Client: The target is an HPt domain-containing protein from Nocardioides, possibly just one domain of it. Where does my nanobody sit on it?

Target sequence: MQLPPTPAIAGLDVERLDELRDLDPGNTTYLDRALANFVRNSLEAPAKFREIIADGDAAQLRASAHRLLGSALNLGTVVAVEPLRALEAHADSGTTAGAELLVPAADGALRRGRAQLALYQATYQAMGVDPAHSA

Starting nanobody: QVQLVESGGGLVQAGGSLRLSCAASGFTFPPVFMTWYRQAPGKEREWVAAINLISGSTHYADSVKGRFTISRDNAKNTVYLQMNSLKPEDTAVYYCNVDAISGGLPVYDYWGQGTQVTVSA

Folding the sequences together gives this model.
């Protein structure tokens, strides 16, 4: 069964998310898991960034920001891209000094992204796709 | 205009239970995501549990998984946090935080005033 294109959601790349939804049509287990992982990782991220910054570990800040950026891009969470790239770029200069100032923007963008993804998840569940009960 | 009111806090002995409520009113746009946070004296605010208000998907911090349950009563526009097997380290002011959508964009994060939970040994 082919699912219809999701209507636009401002700030979210719904075409990218539809590609993920459609990897296993009729089974949303993969997408539900990816969304849940992003929710937990993005909720933890501001405190983790502050801890890494306080430790002075620029390499770990870069790696942590890069990994979450990859997750955000994978899920079409466009609003989080610039703030996470800013953290990554700051860490690439070899220092965490001053990076604390970038964390509030990342936190705010991640909050926005979580709300946009919650709206997206509702769209494919409204279409009657249910991985828990389809098997 | 938007109001979030937490209630249900109190003093309880370790091992006890409490049920917190977050009642929402004044929204002109549907809320889509709700997070319970807590803040102990002298500590940073930390997330505890979250719920997608549309899909019903729930998420928990490792420190509370298995002990706390977040749920929603759609008829009352209220979110609950059932807290079982309480420990002294759960002592904090608990806040609910809501994200709402307008025209596909998140509007604001709204916070309640908080409710005190105190767990005695």
């Amino acid at each position: 069964m082919q699912l219809p294109p999701t209507p636009a959601i401002a700030g979210l790349d719904v075409e990218r998310l539809d590609e993920l939804r459609d990897l296993d049509p009729g089974n949303t287990t993969y997408l539900d898991r990816a969304l849940a992982n992003f929710v937990r990782n993005s909720l933890e991220a501001p405190a983790k960034f502050r801890e890494i910054i306080a430790d002075g570990d620029a390499a770990q800040l870069r790696a942590s920001a890069h990994r979450l950026l990859g997750s955000a891009l994978n899920l079409g969470t466009v609003v989080a891209v610039e703030p996470l790239r800013a953290l990554e770029a700051h860490a690439d200069s070899g220092t965490t000094a001053g990076a604390e100032l970038l964390v509030p923007a990342a936190d705010g963008a991640l909050r926005r992204g979580r709300a946009q993804l919650a709206l997206y998840q509702a769209t494919y569940q409204a279409m009657g796709v249910d991985p828990a009960h389809s098997a | 205009q938007v109001q979030l009111v937490e209630s249900g806090g109190g003093l309880v002995q370790a091992g006890g239970s409490l049920r917190l409520s977050c009642a929402a009113s004044g929204f002109t746009f549907p809320p889509v995501f709700m997070t319970w946070y807590r803040q102990a004296p002298g500590k940073e605010r930390e997330w505890v549990a979250a719920i997608n208000l549309i899909s019903g998907s729930t998420h928990y911090a490792d420190s509370v998984k298995g002990r706390f349950t977040i749920s929603r009563d759609n008829a009352k526009n209220t979110v609950y946090l059932q807290m079982n097997s309480l420990k002294p380290e759960d002592t904090a002011v608990y806040y609910c935080n809501v994200d709402a959508i307008s025209g596909g964009l998140p509007v604001y994060d709204y916070w309640g005033q908080g409710t005190q939970v105190t767990v005695s040994a």

Consultant: On a mostly helical surface with a loop at one edge. Hydrophobic target residues such as Val39, Leu43, Ala115, Ala118 and Leu119 lie alongside the charged Arg111 and the polar Gln121. Numbering runs sequentially along each chain, not by an antibody scheme. Every structure and outcome here is a computed prediction, not a laboratory measurement.

Client: Taking the starting nanobody as the working design, what does V32H in CDR1 do?

Consultant: It ranks far worse. The binder's Val32 rests against the target's Ala115, and with histidine there the complex has no reliable predicted arrangement. A larger, more polar ring probably fits badly against that small hydrophobic spot.

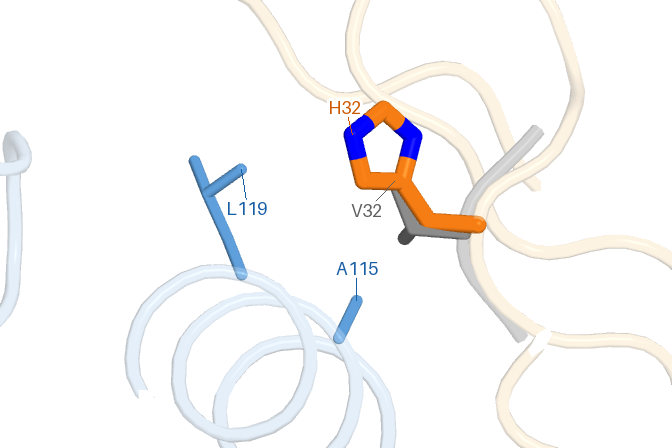
V32H overlaid on the earlier pose, with the old side chain gray, the new one orange, and target residues Ala115 and Leu119 blue. Throughout, dashed lines are the polar contacts of just the one model drawn; a bond that most other predictions lack is treated as absent in the text.

Client: What about A50D, in CDR2?

Consultant: That candidate is a far poorer predicted binder. The binder's Ala50 only grazes the target's Leu43, and the aspartate version cannot be placed with confidence. The likely cost is burying a charge beside a hydrophobic side chain.

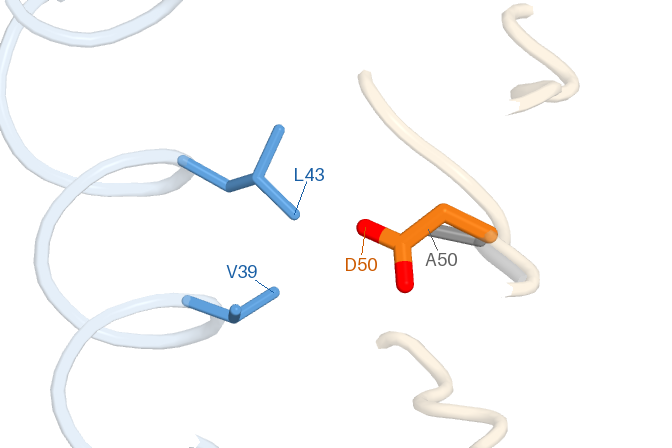
A50D overlaid on the earlier pose, with target residues Val39 and Leu43.

Client: And D99S, in CDR3?

Consultant: It ranks far lower. The binder's Asp99 forms a salt bridge with the target's Arg111. Serine has no charge to offer, and the nanobody settles into a different pose, where Ser99 just brushes the target's Leu43.

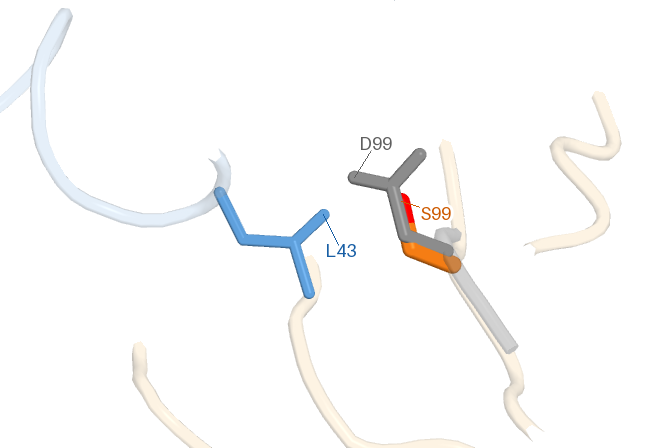
D99S and target residue Leu43, with the old binder laid onto the new pose.

Client: How does D99L fare at the same position?

Consultant: This change is computed to be highly unfavorable. Leucine is close to aspartate in size but cannot pair with the target's Arg111, and no dependable pose emerges. Both replacements remove the negative charge, which suggests that the charge is what matters here.

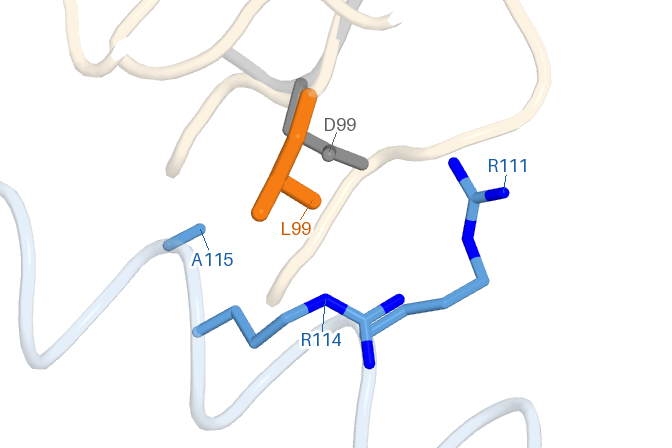
D99L overlaid on the earlier pose, with target residues Arg111, Arg114 and Ala115.

Client: What happens with H59G, in CDR2?

Consultant: The candidate ranks much worse. The binder's His59 lies against the target's Ala36 and Val39, whereas with glycine the nanobody's placement is uncertain. Removing the ring presumably uncovers that patch, and glycine may also loosen the backbone.

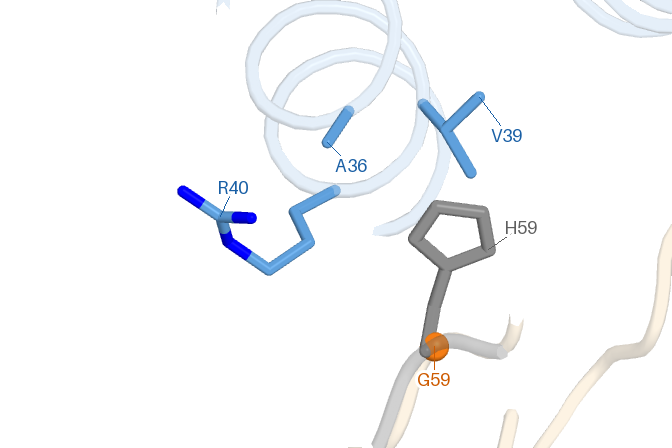
H59G overlaid on the earlier pose, with target residues Ala36, Val39 and Arg40.

Client: Back at position 50, how does A50I compare?

Consultant: It ranks lower than the working design. Isoleucine makes fuller contact with the target's Leu43 than alanine does, and the binder's Phe33 gains packing against the target's Ala115 and Ala118. However, the binder's Asn52 and Ser55 lose their hydrogen bonds to the target's Gln121, and Asn52 stops packing against Ala118. The extra bulk seems to shift CDR2, costing more than the new packing returns.

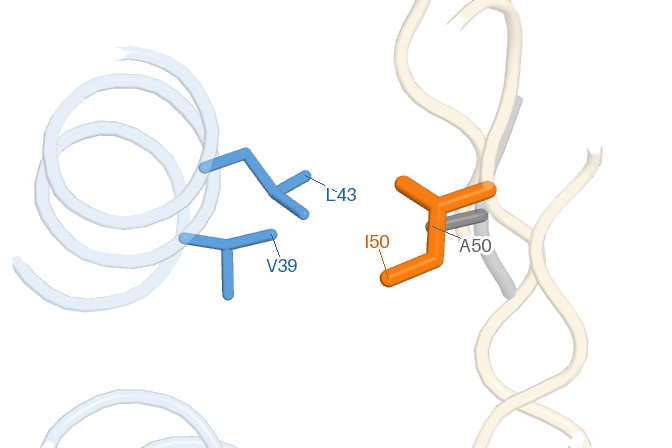
A50I with target residues Val39 and Leu43.

Client: What does N52V do, also in CDR2?

Consultant: It gives a much poorer predicted binder. The binder's Asn52 sits against the target's Ala118 and hydrogen bonds to both that residue's backbone and the target's Gln121. Valine keeps the packing but has no side-chain hydrogen bonds, so those bonds appear to be the valuable part.

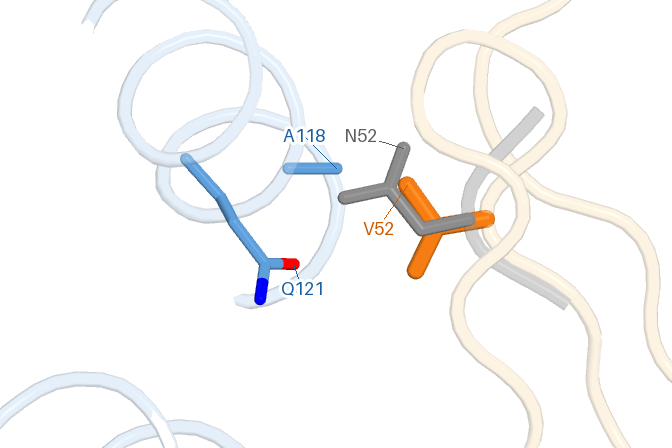
N52V with target residues Ala118 and Gln121.

Client: And N52D?

Consultant: It ranks far worse, with no trustworthy pose. Aspartate has nearly the shape of asparagine, but lacks the amide that can donate a hydrogen bond to the backbone of the target's Ala118. That loss, along with the added charge, could explain the result.

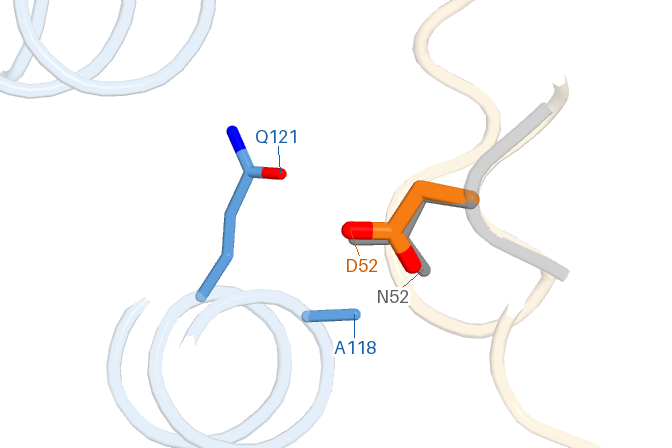
N52D overlaid on the earlier pose, with target residues Ala118 and Gln121.

Client: How about F33V, in CDR1?

Consultant: That is computed to be strongly unfavorable. The binder's Phe33 presses against the target's Val39, and the valine candidate finds no well-defined position. The shorter side chain probably cannot span the space that the ring fills.

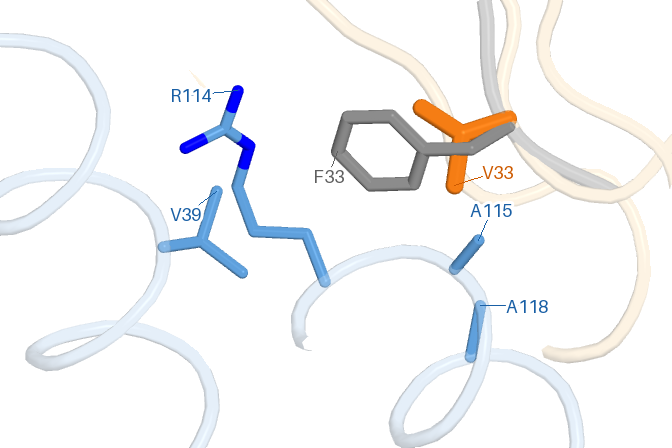
F33V overlaid on the earlier pose, with target residues Val39, Arg114, Ala115 and Ala118.

Client: Where does S55R, in CDR2, rank?

Consultant: Far lower. The binder's Ser55 tucks against the target's Gln121 and hydrogen bonds to it, while arginine leaves the docking unresolved. A long, positively charged side chain may be hard to accommodate so close to the helix.

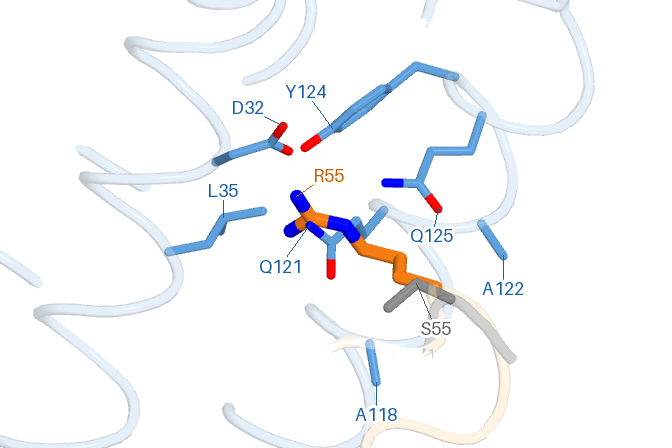
S55R overlaid on the earlier pose, with target residues including Gln121, Tyr124 and Gln125.

Client: And S55D?

Consultant: It ranks about the same, so the working design keeps serine. The binder's Asp55 moves its packing and hydrogen bonding from the target's Gln121 to Gln125. The binder's Asn52 loses its bond to Gln121 and its packing against the target's Ala118, but the binder's Ile54 now reaches Ala118, and its framework Glu44 meets the target's Arg50. Gains and losses appear to cancel.

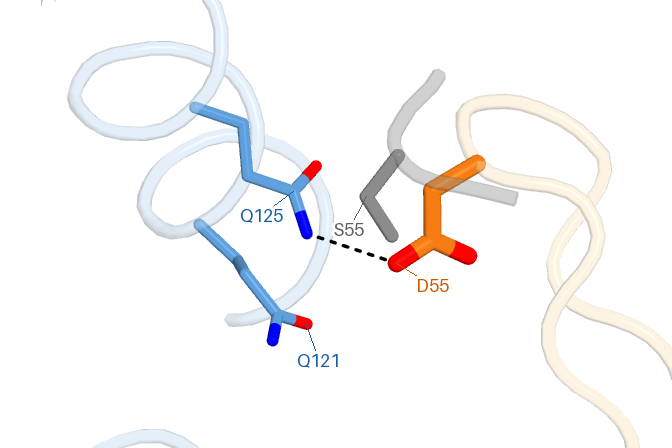
S55D with target residues Gln121 and Gln125.

Client: What comes of N52K?

Consultant: A far poorer predicted binder, with no convincing placement. Lysine can donate hydrogen bonds, but it is charged and probably too long to reproduce asparagine's fit against the target's Ala118 and Gln121.

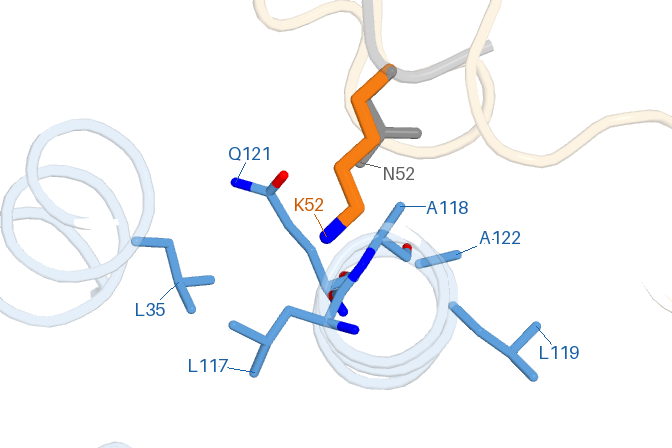
N52K overlaid on the earlier pose, with target residues including Ala118 and Gln121.

Client: What about P30R, in CDR1?

Consultant: It ranks better and becomes the working design. The binder's Pro30 has no consistent contact with the target, whereas Arg30 lies against the target's Leu119, plausibly using the hydrocarbon part of its long side chain. The binder's Asp99 also gains packing against the target's Arg111, and the binder's Val107 against the target's Ala115, so some of the benefit may be indirect.

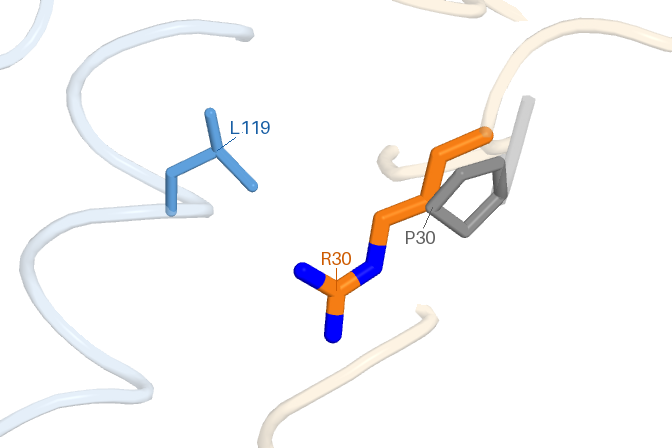
P30R with target residue Leu119.

Client: From there, what does R30I do?

Consultant: It ranks worse, so arginine stays. Isoleucine does not hold the contact with the target's Leu119, and the binder's Asp99 loses its added packing against the target's Arg111. With neither proline nor isoleucine engaging the target, reach seems to count for more here than hydrophobicity alone.

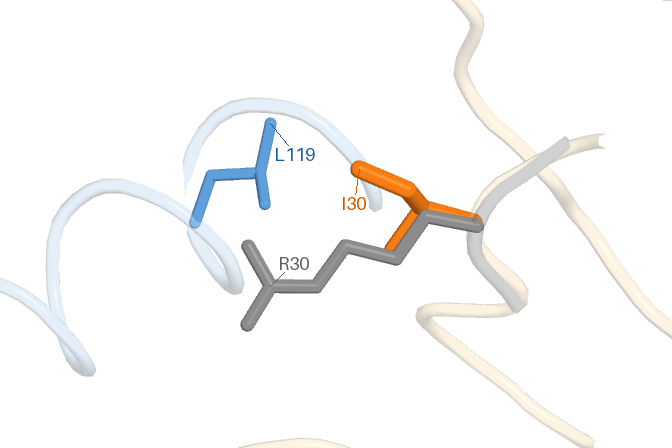
R30I with target residue Leu119.

Client: How does N52Y fare?

Consultant: It is computed to be very unfavorable. Asparagine's hydrogen bonds to the target's Ala118 and Gln121 give way to a complex too uncertain to interpret. As with valine, aspartate and lysine, the likely problem is that a bulky tyrosine cannot stand in for a compact, neutral amide.

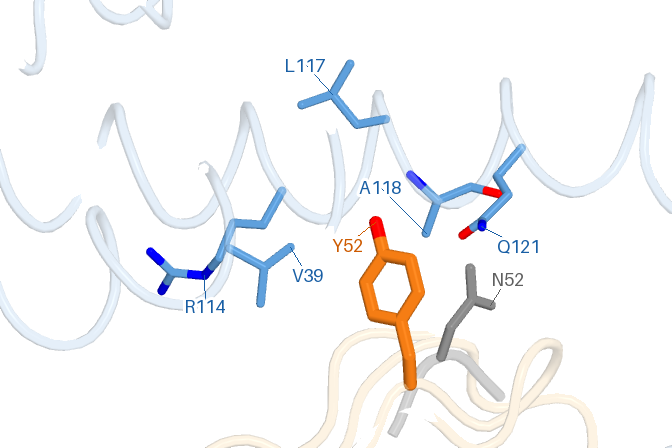
N52Y with target residues including Val39, Ala118 and Gln121.

Client: And M34A, in CDR1?

Consultant: This candidate ranks higher and becomes the working design. Neither methionine nor alanine at this binder position touches the target consistently. Elsewhere, the binder's Gly103 gains a backbone-to-backbone hydrogen bond with the target's loop residue Ala10, and the binder's Lys65 no longer sits near the like-charged Arg40 of the target. Position 34 usually points into the nanobody core, so a smaller residue may let the loops resettle, though no direct contact explains the gain.

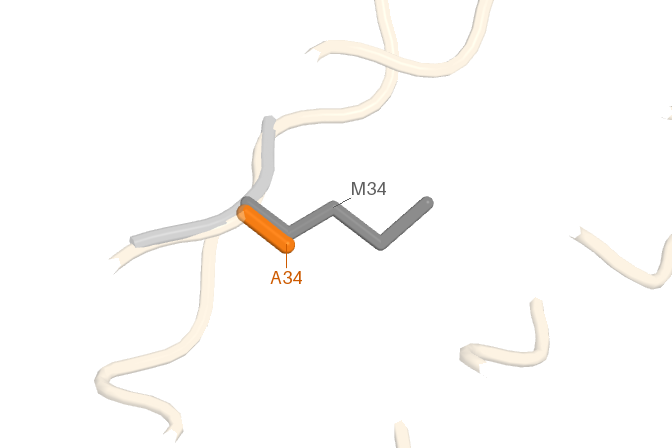
M34A, with no target residue close enough to be drawn.

Client: Which design is best overall?

Consultant: The one carrying P30R+M34A, which ranks far better than the start.

Its sequence: QVQLVESGGGLVQAGGSLRLSCAASGFTFRPVFATWYRQAPGKEREWVAAINLISGSTHYADSVKGRFTISRDNAKNTVYLQMNSLKPEDTAVYYCNVDAISGGLPVYDYWGQGTQVTVSA

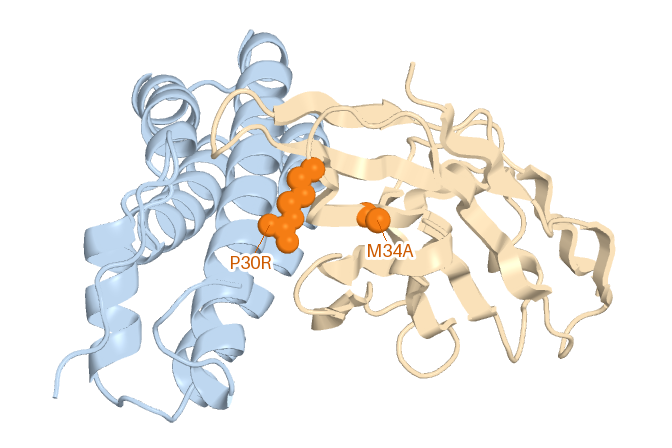
The whole final complex, with the target pale blue, the binder pale orange and the side chains changed by P30R+M34A as orange spheres.

Client: So what does this target want from a binder?

Consultant: The predictions favor hydrophobic cover over its helices. The binder's Phe33 and His59 meet the target's Val39, and framework Trp47 covers the target's Leu43. The binder's Val32, Ile54, Ile101 and Val107 line the target's stretch around Ala115 and Leu119. The comparisons support rings at 33 and 59 and a compact nonpolar side chain at 32, while the other positions here are known only from their modelled contacts.

They also favor precise polar partners: a negative charge at binder position 99, which joins Asn97 and Asp109 around the target's Arg111, and asparagine at 52 for the target's Ala118 backbone and Gln121. Binder position 55 accepts a short polar residue, serine or aspartate. Arginine is preferred at 30 and alanine at 34, although neither is among the final design's main contacts.

The changes to avoid, by these predictions, are replacing Asn52, neutralizing Asp99, shrinking Phe33 or His59, putting histidine at 32 or arginine at 55, and adding charge or bulk at 50. Extra packing looks like a poor trade when it disturbs the hydrogen bonds of CDR2 without replacing them.